Designing a minibinder against YbeY

The target is YbeY, an endoribonuclease from Caldalkalibacillus thermarum, and the binder is a 93-residue miniprotein.

Target sequence: MIKVQIQDNHALLEEQHVRLLEELVATAARILNLGEGEISITLVNEEEIRELNRQYRNKDRPTDVLSFPMYEAEEWPQVLKTGEYLMLGDIIISVPRARAQAKELGHSFERELGFLLVHGLLHLVGYDHQDEESAQRMFQKQEDILSAHRLFR

Starting binder: SEEEDEEEFMEFADELIDALNEDNPEINVKFYLSKISPHHLKKQFKKLKKDPEFKKIYKQAKKAKDPEERKELFEKLFKMFAKQFGIKDTDDR

Predicted structure:
Amino acid sequence: MIKVQIQDNHALLEEQHVRLLEELVATAARILNLGEGEISITLVNEEEIRELNRQYRNKDRPTDVLSFPMYEAEEWPQVLKTGEYLMLGDIIISVPRARAQAKELGHSFERELGFLLVHGLLHLVGYDHQDEESAQRMFQKQEDILSAHRLFR
Amino acid sequence: SEEEDEEEFMEFADELIDALNEDNPEINVKFYLSKISPHHLKKQFKKLKKDPEFKKIYKQAKKAKDPEERKELFEKLFKMFAKQFGIKDTDDR
Repeated sequence: MIKVQIQDNHALLEEQHVRLLEELVATAARILNLGEGEISITLVNEEEIRELNRQYRNKDRPTDVLSFPMYEAEEWPQVLKTGEYLMLGDIIISVPRARAQAKELGHSFERELGFLLVHGLLHLVGYDHQDEESAQRMFQKQEDILSAHRLFR
Repeated sequence: SEEEDEEEFMEFADELIDALNEDNPEINVKFYLSKISPHHLKKQFKKLKKDPEFKKIYKQAKKAKDPEERKELFEKLFKMFAKQFGIKDTDDR
């Protein structure tokens, strides 16, 4: 079971959406066969994520989600073998950016919020989308997790 | 020990805040550290403090008496720390 620690200092999410994030992590952990561990999720506004993006990535612009993996992708197979407590890392989500993107893409806020979380979580566990095969695997996992919660386009 | 590692990280964090946050709106170290879990920060610092270049610069920064030199050295140390994180986003969704 992956414990979910949520920081939402500006109260950007309602309780139902906090619960959705927790449930999505539980579903992802089940589908990915993750053991016990924890994940940190921080909800921020657009200026906060812009500052984080600038400082940590040297890109002075807003973004929608940042993922800070605890393990490098190359380390992940070894980490899974040990069965140790999983410190997945940090996911930072801009809630205002998620709301704007949901509107632009023509789907619900819940779908966009869920997508950003699941996408970030898959990066924390070593998925990437640098080539066509890895991108397809990651996309399929995202859809498996999101569809379990009926989060369709 | 874990207690010594935690004390060393807290000292480093305080030194960063003292050197960089004081009257400097471009660098908000306290903000940047508050948005990442403490366990993650400590783990990355534990890895970084073993880097010979980091050790050299950190030793220089702790001895620097000129405030501008101290600020520049701690800025460099914080940039090295920030690079420890393998950060991802959704640019190619």

The site on the target spans a helix carrying Glu48, Leu52, Tyr56 and Arg57, a strand running from Leu66 to Pro69, and neighbours such as Asp90 and His123. All structures and effects on binding described here are computed, not measured. Each design changes the incumbent, the best binder so far, and is compared with it.

1. Q: What does I36Y+G86V do to the starting binder? A: Predicted binding is much weaker. Binder Ile36 packs against the target's Tyr56 and Phe68, while binder Gly86 only grazes target Ser67 and Pro69. The new design cannot be placed reliably, so its contacts are unknown. Tyrosine may crowd the aromatic pair, or valine may restrict the loop. The incumbent stays.

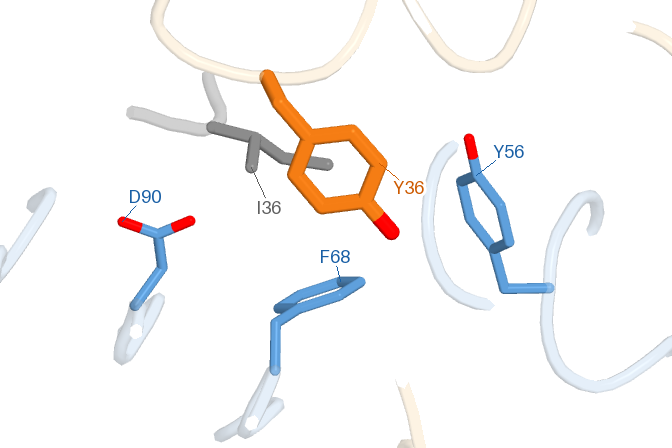
I36Y near target Tyr56, Phe68 and Asp90, with the old side chain gray, the new one orange and target residues blue. Here and below, any dashes link polar atoms that lie close in one sampled model; only those that persist from model to model count as bonds in the text.

2. Q: How does I36T+I87T+D89N fare? A: It is expected to be a much weaker binder, and is dropped. In the incumbent, both isoleucines lie against target Tyr56 and Phe68, and binder Asp89 forms a salt bridge with target Arg57. No trustworthy pose emerges afterwards. Threonine puts hydroxyls on a greasy patch and asparagine removes a charge, so either could be costly.

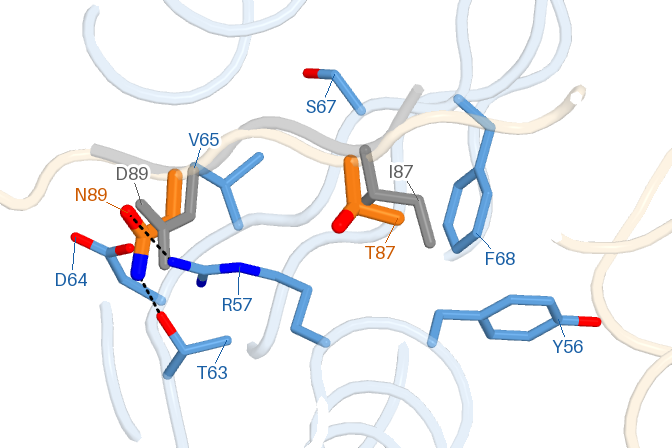
D89N and I87T beside target Tyr56, Arg57, Thr63 and Phe68.

3. Q: What about F31Y+S34W+R93H? A: Predicted affinity is far lower. Binder Phe31 rests on target Glu48, Glu51 and Leu52, the backbone of binder Ser34 hydrogen-bonds to target Gln7, and binder Arg93 has no steady partner. The new complex is too uncertain to read. Extra bulk in the binder's second helix is a possible cause, and the changes are discarded.

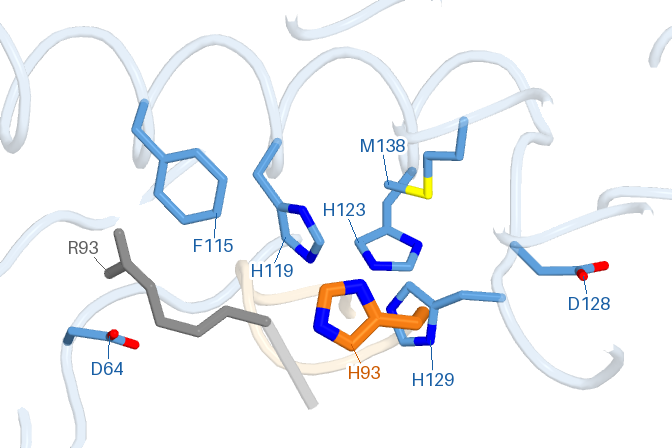
R93H, overlaid on the incumbent's pose, near target Phe115, His119, His123 and His129.

4. Q: What follows from E26D+K79S+A82G? A: Predicted binding is weaker, so the incumbent remains. Binder Asp26 keeps the backbone hydrogen bond to target Arg54, and neither side chain at binder position 79 holds a contact. Binder Ala82 packs on target Tyr56, which glycine hardly reaches. Losing that methyl group, and perhaps some helix stability, may outweigh new packing between binder Asp89 and target Arg57.

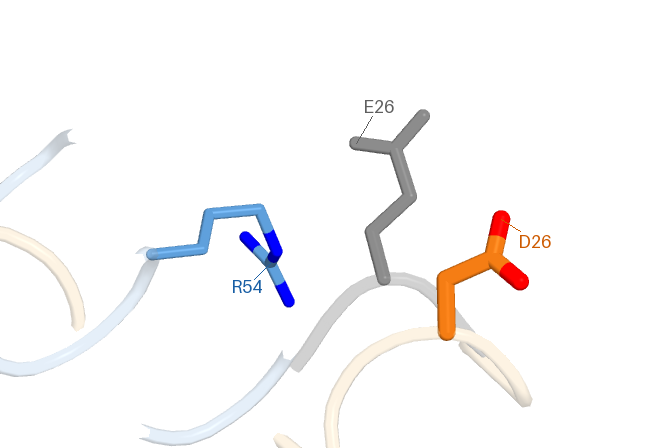
E26D beside target Arg54.

5. Q: What happens with I36V+I87V? A: Predicted binding is stronger, and this becomes the incumbent. Each valine keeps its isoleucine's partners on the target: Tyr56 and Phe68 for both, plus Arg57 and Leu66 for position 87. Binder Asp89 also gains packing on target Arg57. The shorter side chains may seat more comfortably while remaining hydrophobic, though their separate contributions are unknown.

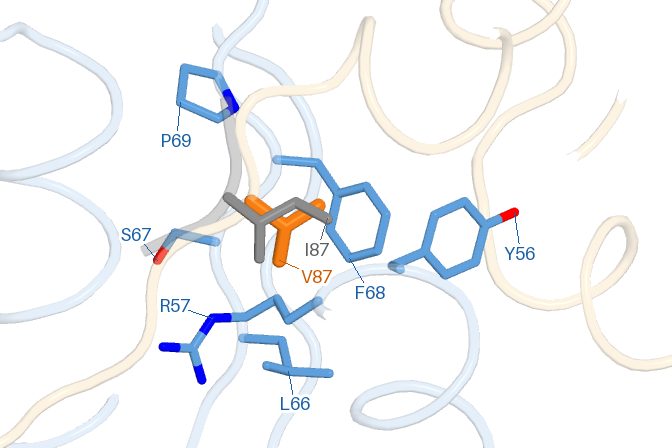
I87V among target Tyr56, Arg57, Leu66 and Phe68.

6. Q: Where does L33F+S34T lead? A: Predicted affinity is much lower, and the pair is set aside. Binder Leu33 brushes target Tyr56, whereas phenylalanine finds no lasting contact. Binder Thr34 retains the backbone bond to target Gln7. Nearby, binder Tyr32 gains a hydrogen bond to target Gln55 but loses its backbone bond to Tyr56, and binder Lys35 loses its bond to Gln7. The larger residues may shift this helix.

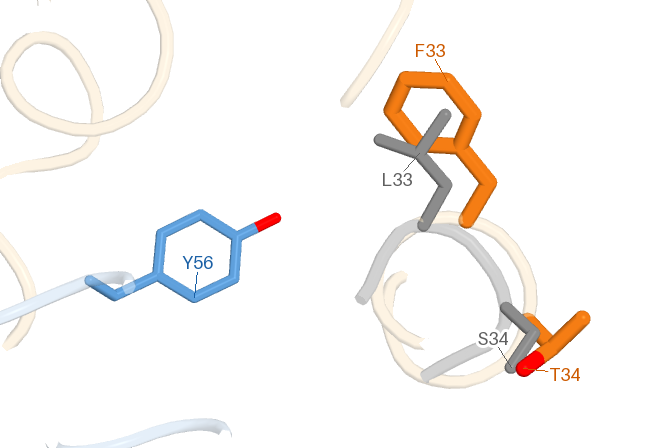
S34T and L33F near target Tyr56.

7. Q: How does I27V+G86Q+K88F compare? A: Predicted binding is about the same, and the incumbent holds. Binder position 27 has no steady contact either way, and binder Gln86 only skims the target around Pro69 and Glu72. Binder Phe88 preserves lysine's backbone bond to target Ser67 and its packing on His123, and adds Pro69. Binder Val87, however, loses target Tyr56, so gain and loss may cancel.

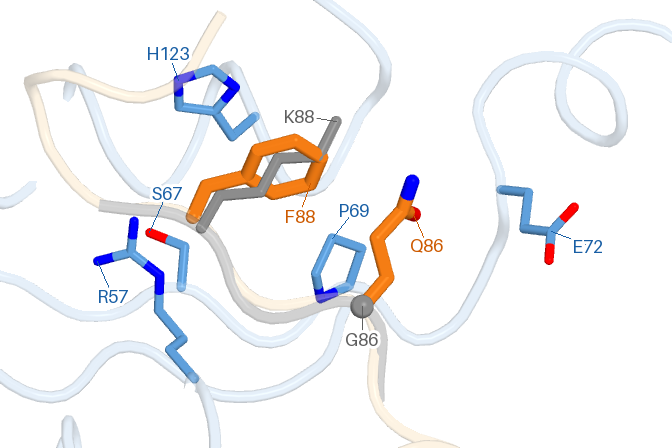
K88F and G86Q near target Ser67, Pro69, Glu72 and His123.

8. Q: What comes of V87E+D92Y? A: This is expected to be a far weaker binder, and is not kept. Binder Val87 sits among target Tyr56, Arg57, Leu66 and Phe68, while binder Asp92 lightly touches target His129. The new design has no dependable pose. Despite the nearby arginine, burying a carboxylate in this largely nonpolar spot is probably unfavorable, although Tyr92 may contribute too.

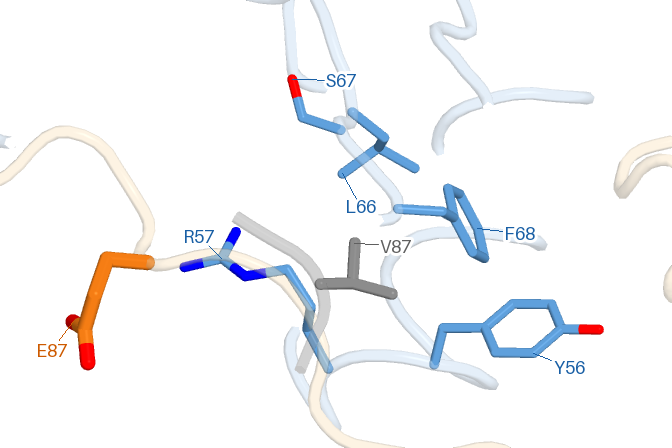
V87E, overlaid on the incumbent's pose, near target Tyr56, Arg57, Leu66 and Phe68.

9. Q: What is the effect of F78L+F85L+R93Y? A: Predicted binding is much weaker. Binder Leu78 loses phenylalanine's contact with target Gln55, though binder Leu85 still meets target Tyr56 and Phe68. Binder Arg93, which in this incumbent packs on target Leu105 and Phe115 and pairs with Glu112, gives way to a tyrosine contacting Ser67, His123 and His129. Binder Tyr32 also lets go of target Glu51. The lost rings may matter for packing, and the incumbent stands.

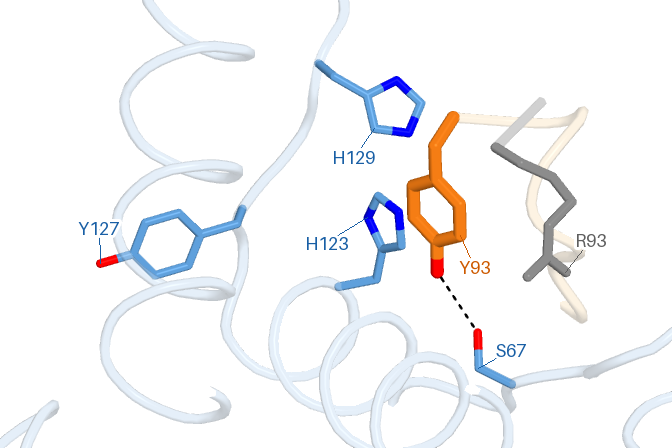
R93Y, with the old binder overlaid on the new pose, near target Ser67, His123 and His129.

10. Q: How does A82R+V87N+D89E turn out? A: Predicted affinity is far lower, and the design is abandoned. Binder Ala82 and Val87 both pack on target Tyr56, and binder Asp89 engages target Arg57, Arg61 and Thr63. No credible pose shows what replaces this. A bulky arginine, a polar asparagine and a longer acid could each upset a close fit.

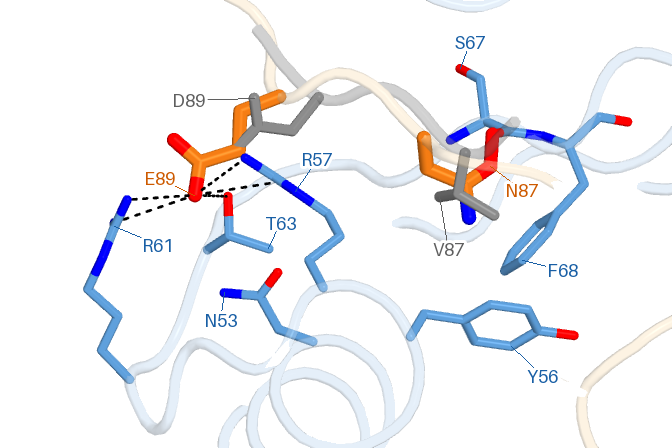
D89E and V87N near target Tyr56, Arg57, Arg61 and Thr63.

11. Q: What does Y32V+G86Q+R93A bring? A: It is expected to be a stronger binder, and takes over as incumbent. Binder Val32 gives up tyrosine's hydrogen bonds to target Glu51 and Arg54, but packs on Gln55 and Tyr56 and keeps the backbone bond to Tyr56. Binder Glu26 and Ile27 now reach target Gln55, perhaps because the ring is gone. Binder Gln86 stays peripheral. Binder Ala93 trades arginine's contacts for packing on target His129 and Gln130 and a backbone bond to His129. No single change can take the credit.

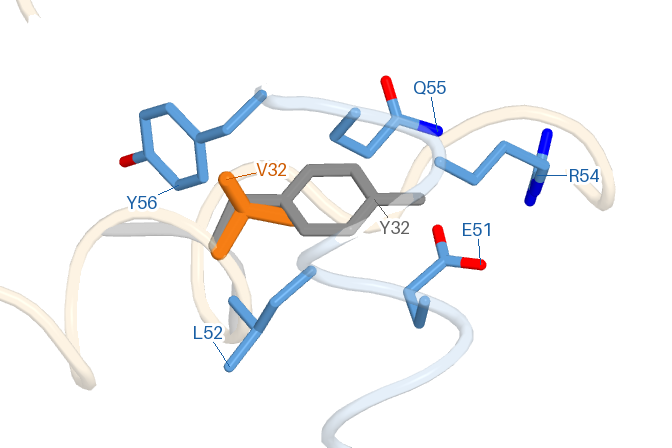
Y32V beside target Glu51, Leu52, Arg54, Gln55 and Tyr56.

12. Q: What about E26K+V32S+S37R? A: Predicted binding is weaker, leaving the incumbent in place. Binder Glu26 has backbone bonds to target Arg54 and Gln55 and a salt bridge with Arg54; lysine keeps none, plausibly through charge repulsion. Binder Ser32 retains valine's partners with less nonpolar surface. Binder Arg37 reaches target Gln5, Glu38 and Ser40 but loses serine's side-chain bond to Asp90. The new contacts apparently do not compensate.

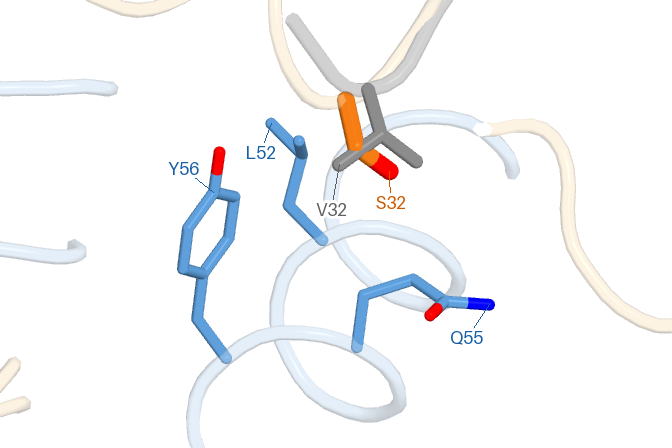
V32S beside target Leu52, Gln55 and Tyr56.

13. Q: How does F31Y+V87I+D89N do? A: Predicted affinity is much lower, and nothing is carried forward. Binder Tyr31 hydrogen-bonds to target Glu48 but no longer packs on Glu51 and Leu52. Binder Ile87 has the same partners as valine. Binder Asn89 still bonds to target Thr63 but loses the salt bridge to Arg57, and binder Ala93 loses its backbone bond to target His129. The losses at positions 31 and 89 are the likeliest explanation.

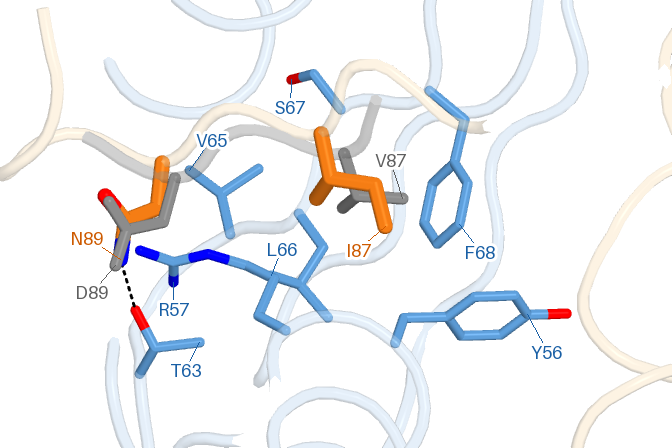
V87I and D89N near target Tyr56, Arg57, Thr63 and Phe68.

14. Q: What results from F78V+F85V+Q86M? A: A far weaker binder is expected, so the incumbent continues. Binder Phe78 lies on target Gln55, binder Phe85 covers target Tyr56 and Phe68, and binder Gln86 makes only glancing contact. The modelled placement of the new design is unreliable. As in design 9, both rings are removed, which suggests that smaller aliphatic residues cannot replace at least one of them.

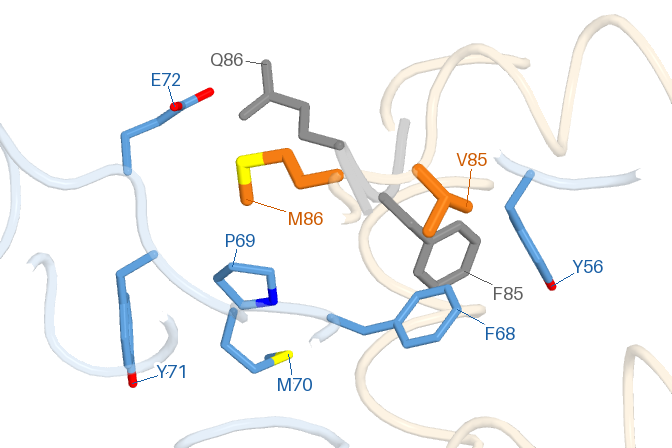
Q86M and F85V near target Tyr56, Phe68, Pro69 and Glu72.

15. Q: What happens with I27V+Y58R+K88F? A: Predicted binding is stronger, making this the incumbent. Binder Val27 keeps isoleucine's packing on target Gln55, and binder position 58 has no steady contact before or after. Binder Phe88 again adds target Pro69 while holding Ser67 and His123. Binder Val87 loses target Tyr56, and binder Ala93 its packing on target His129. I27V and K88F also appear in design 7 without a gain, so the background or Y58R may matter; the contacts do not settle it.

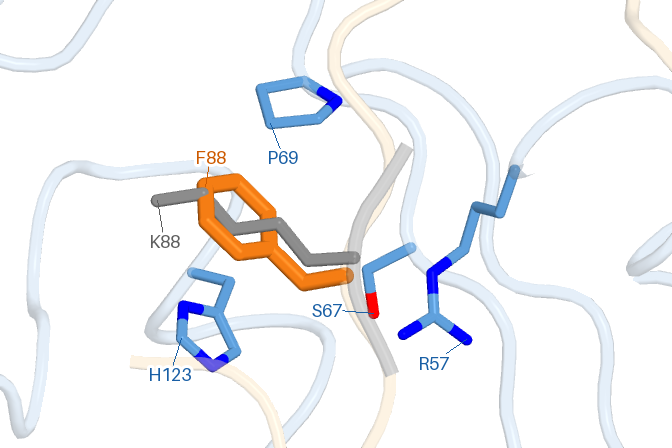
K88F near target Arg57, Ser67, Pro69 and His123.

Design 15 is the best overall, carrying I27V+Y32V+I36V+Y58R+G86Q+I87V+K88F+R93A. Its interface is modelled with confidence, and its predicted binding is much stronger than that of the starting binder.

Final binder: SEEEDEEEFMEFADELIDALNEDNPEVNVKFVLSKVSPHHLKKQFKKLKKDPEFKKIRKQAKKAKDPEERKELFEKLFKMFAKQFQVFDTDDA

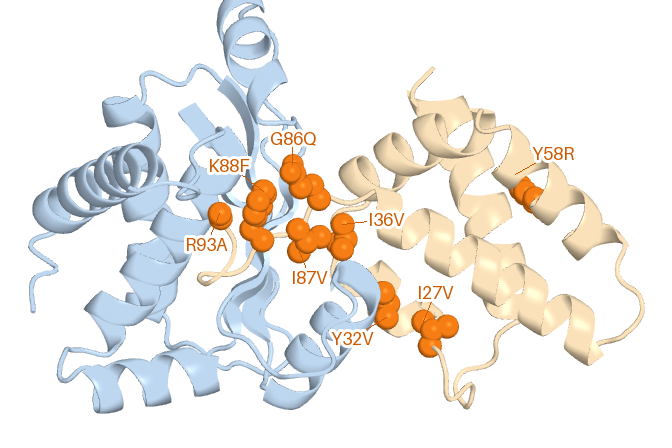
The final complex, with the target pale blue, the binder pale orange and side chains that differ from the start as orange spheres.

What does this target want? Because changes come in groups, the preferences are inferred. The predictions favor a hydrophobic centre around target Tyr56 and Phe68, served by valines at binder positions 36 and 87, alanine at 82 and phenylalanine at 85. Along the target helix, they favor binder Phe31 against Leu52, and binder Val27, Val32 and Phe78 against Gln55. Binder Phe88 suits target Pro69 and His123, and a small residue at binder position 93 fits beside target Gln130.

Around that centre, the predictions favor binder Asp89 paired with target Arg57, an acidic binder Glu26 near target Arg54, and binder Ser37 and His40 hydrogen-bonded to target Asp90. They disfavor designs with polar residues at binder position 87, tyrosine at 31, extra bulk at 33, 34 or 36, smaller side chains at 78 and 85, or no charge at 89.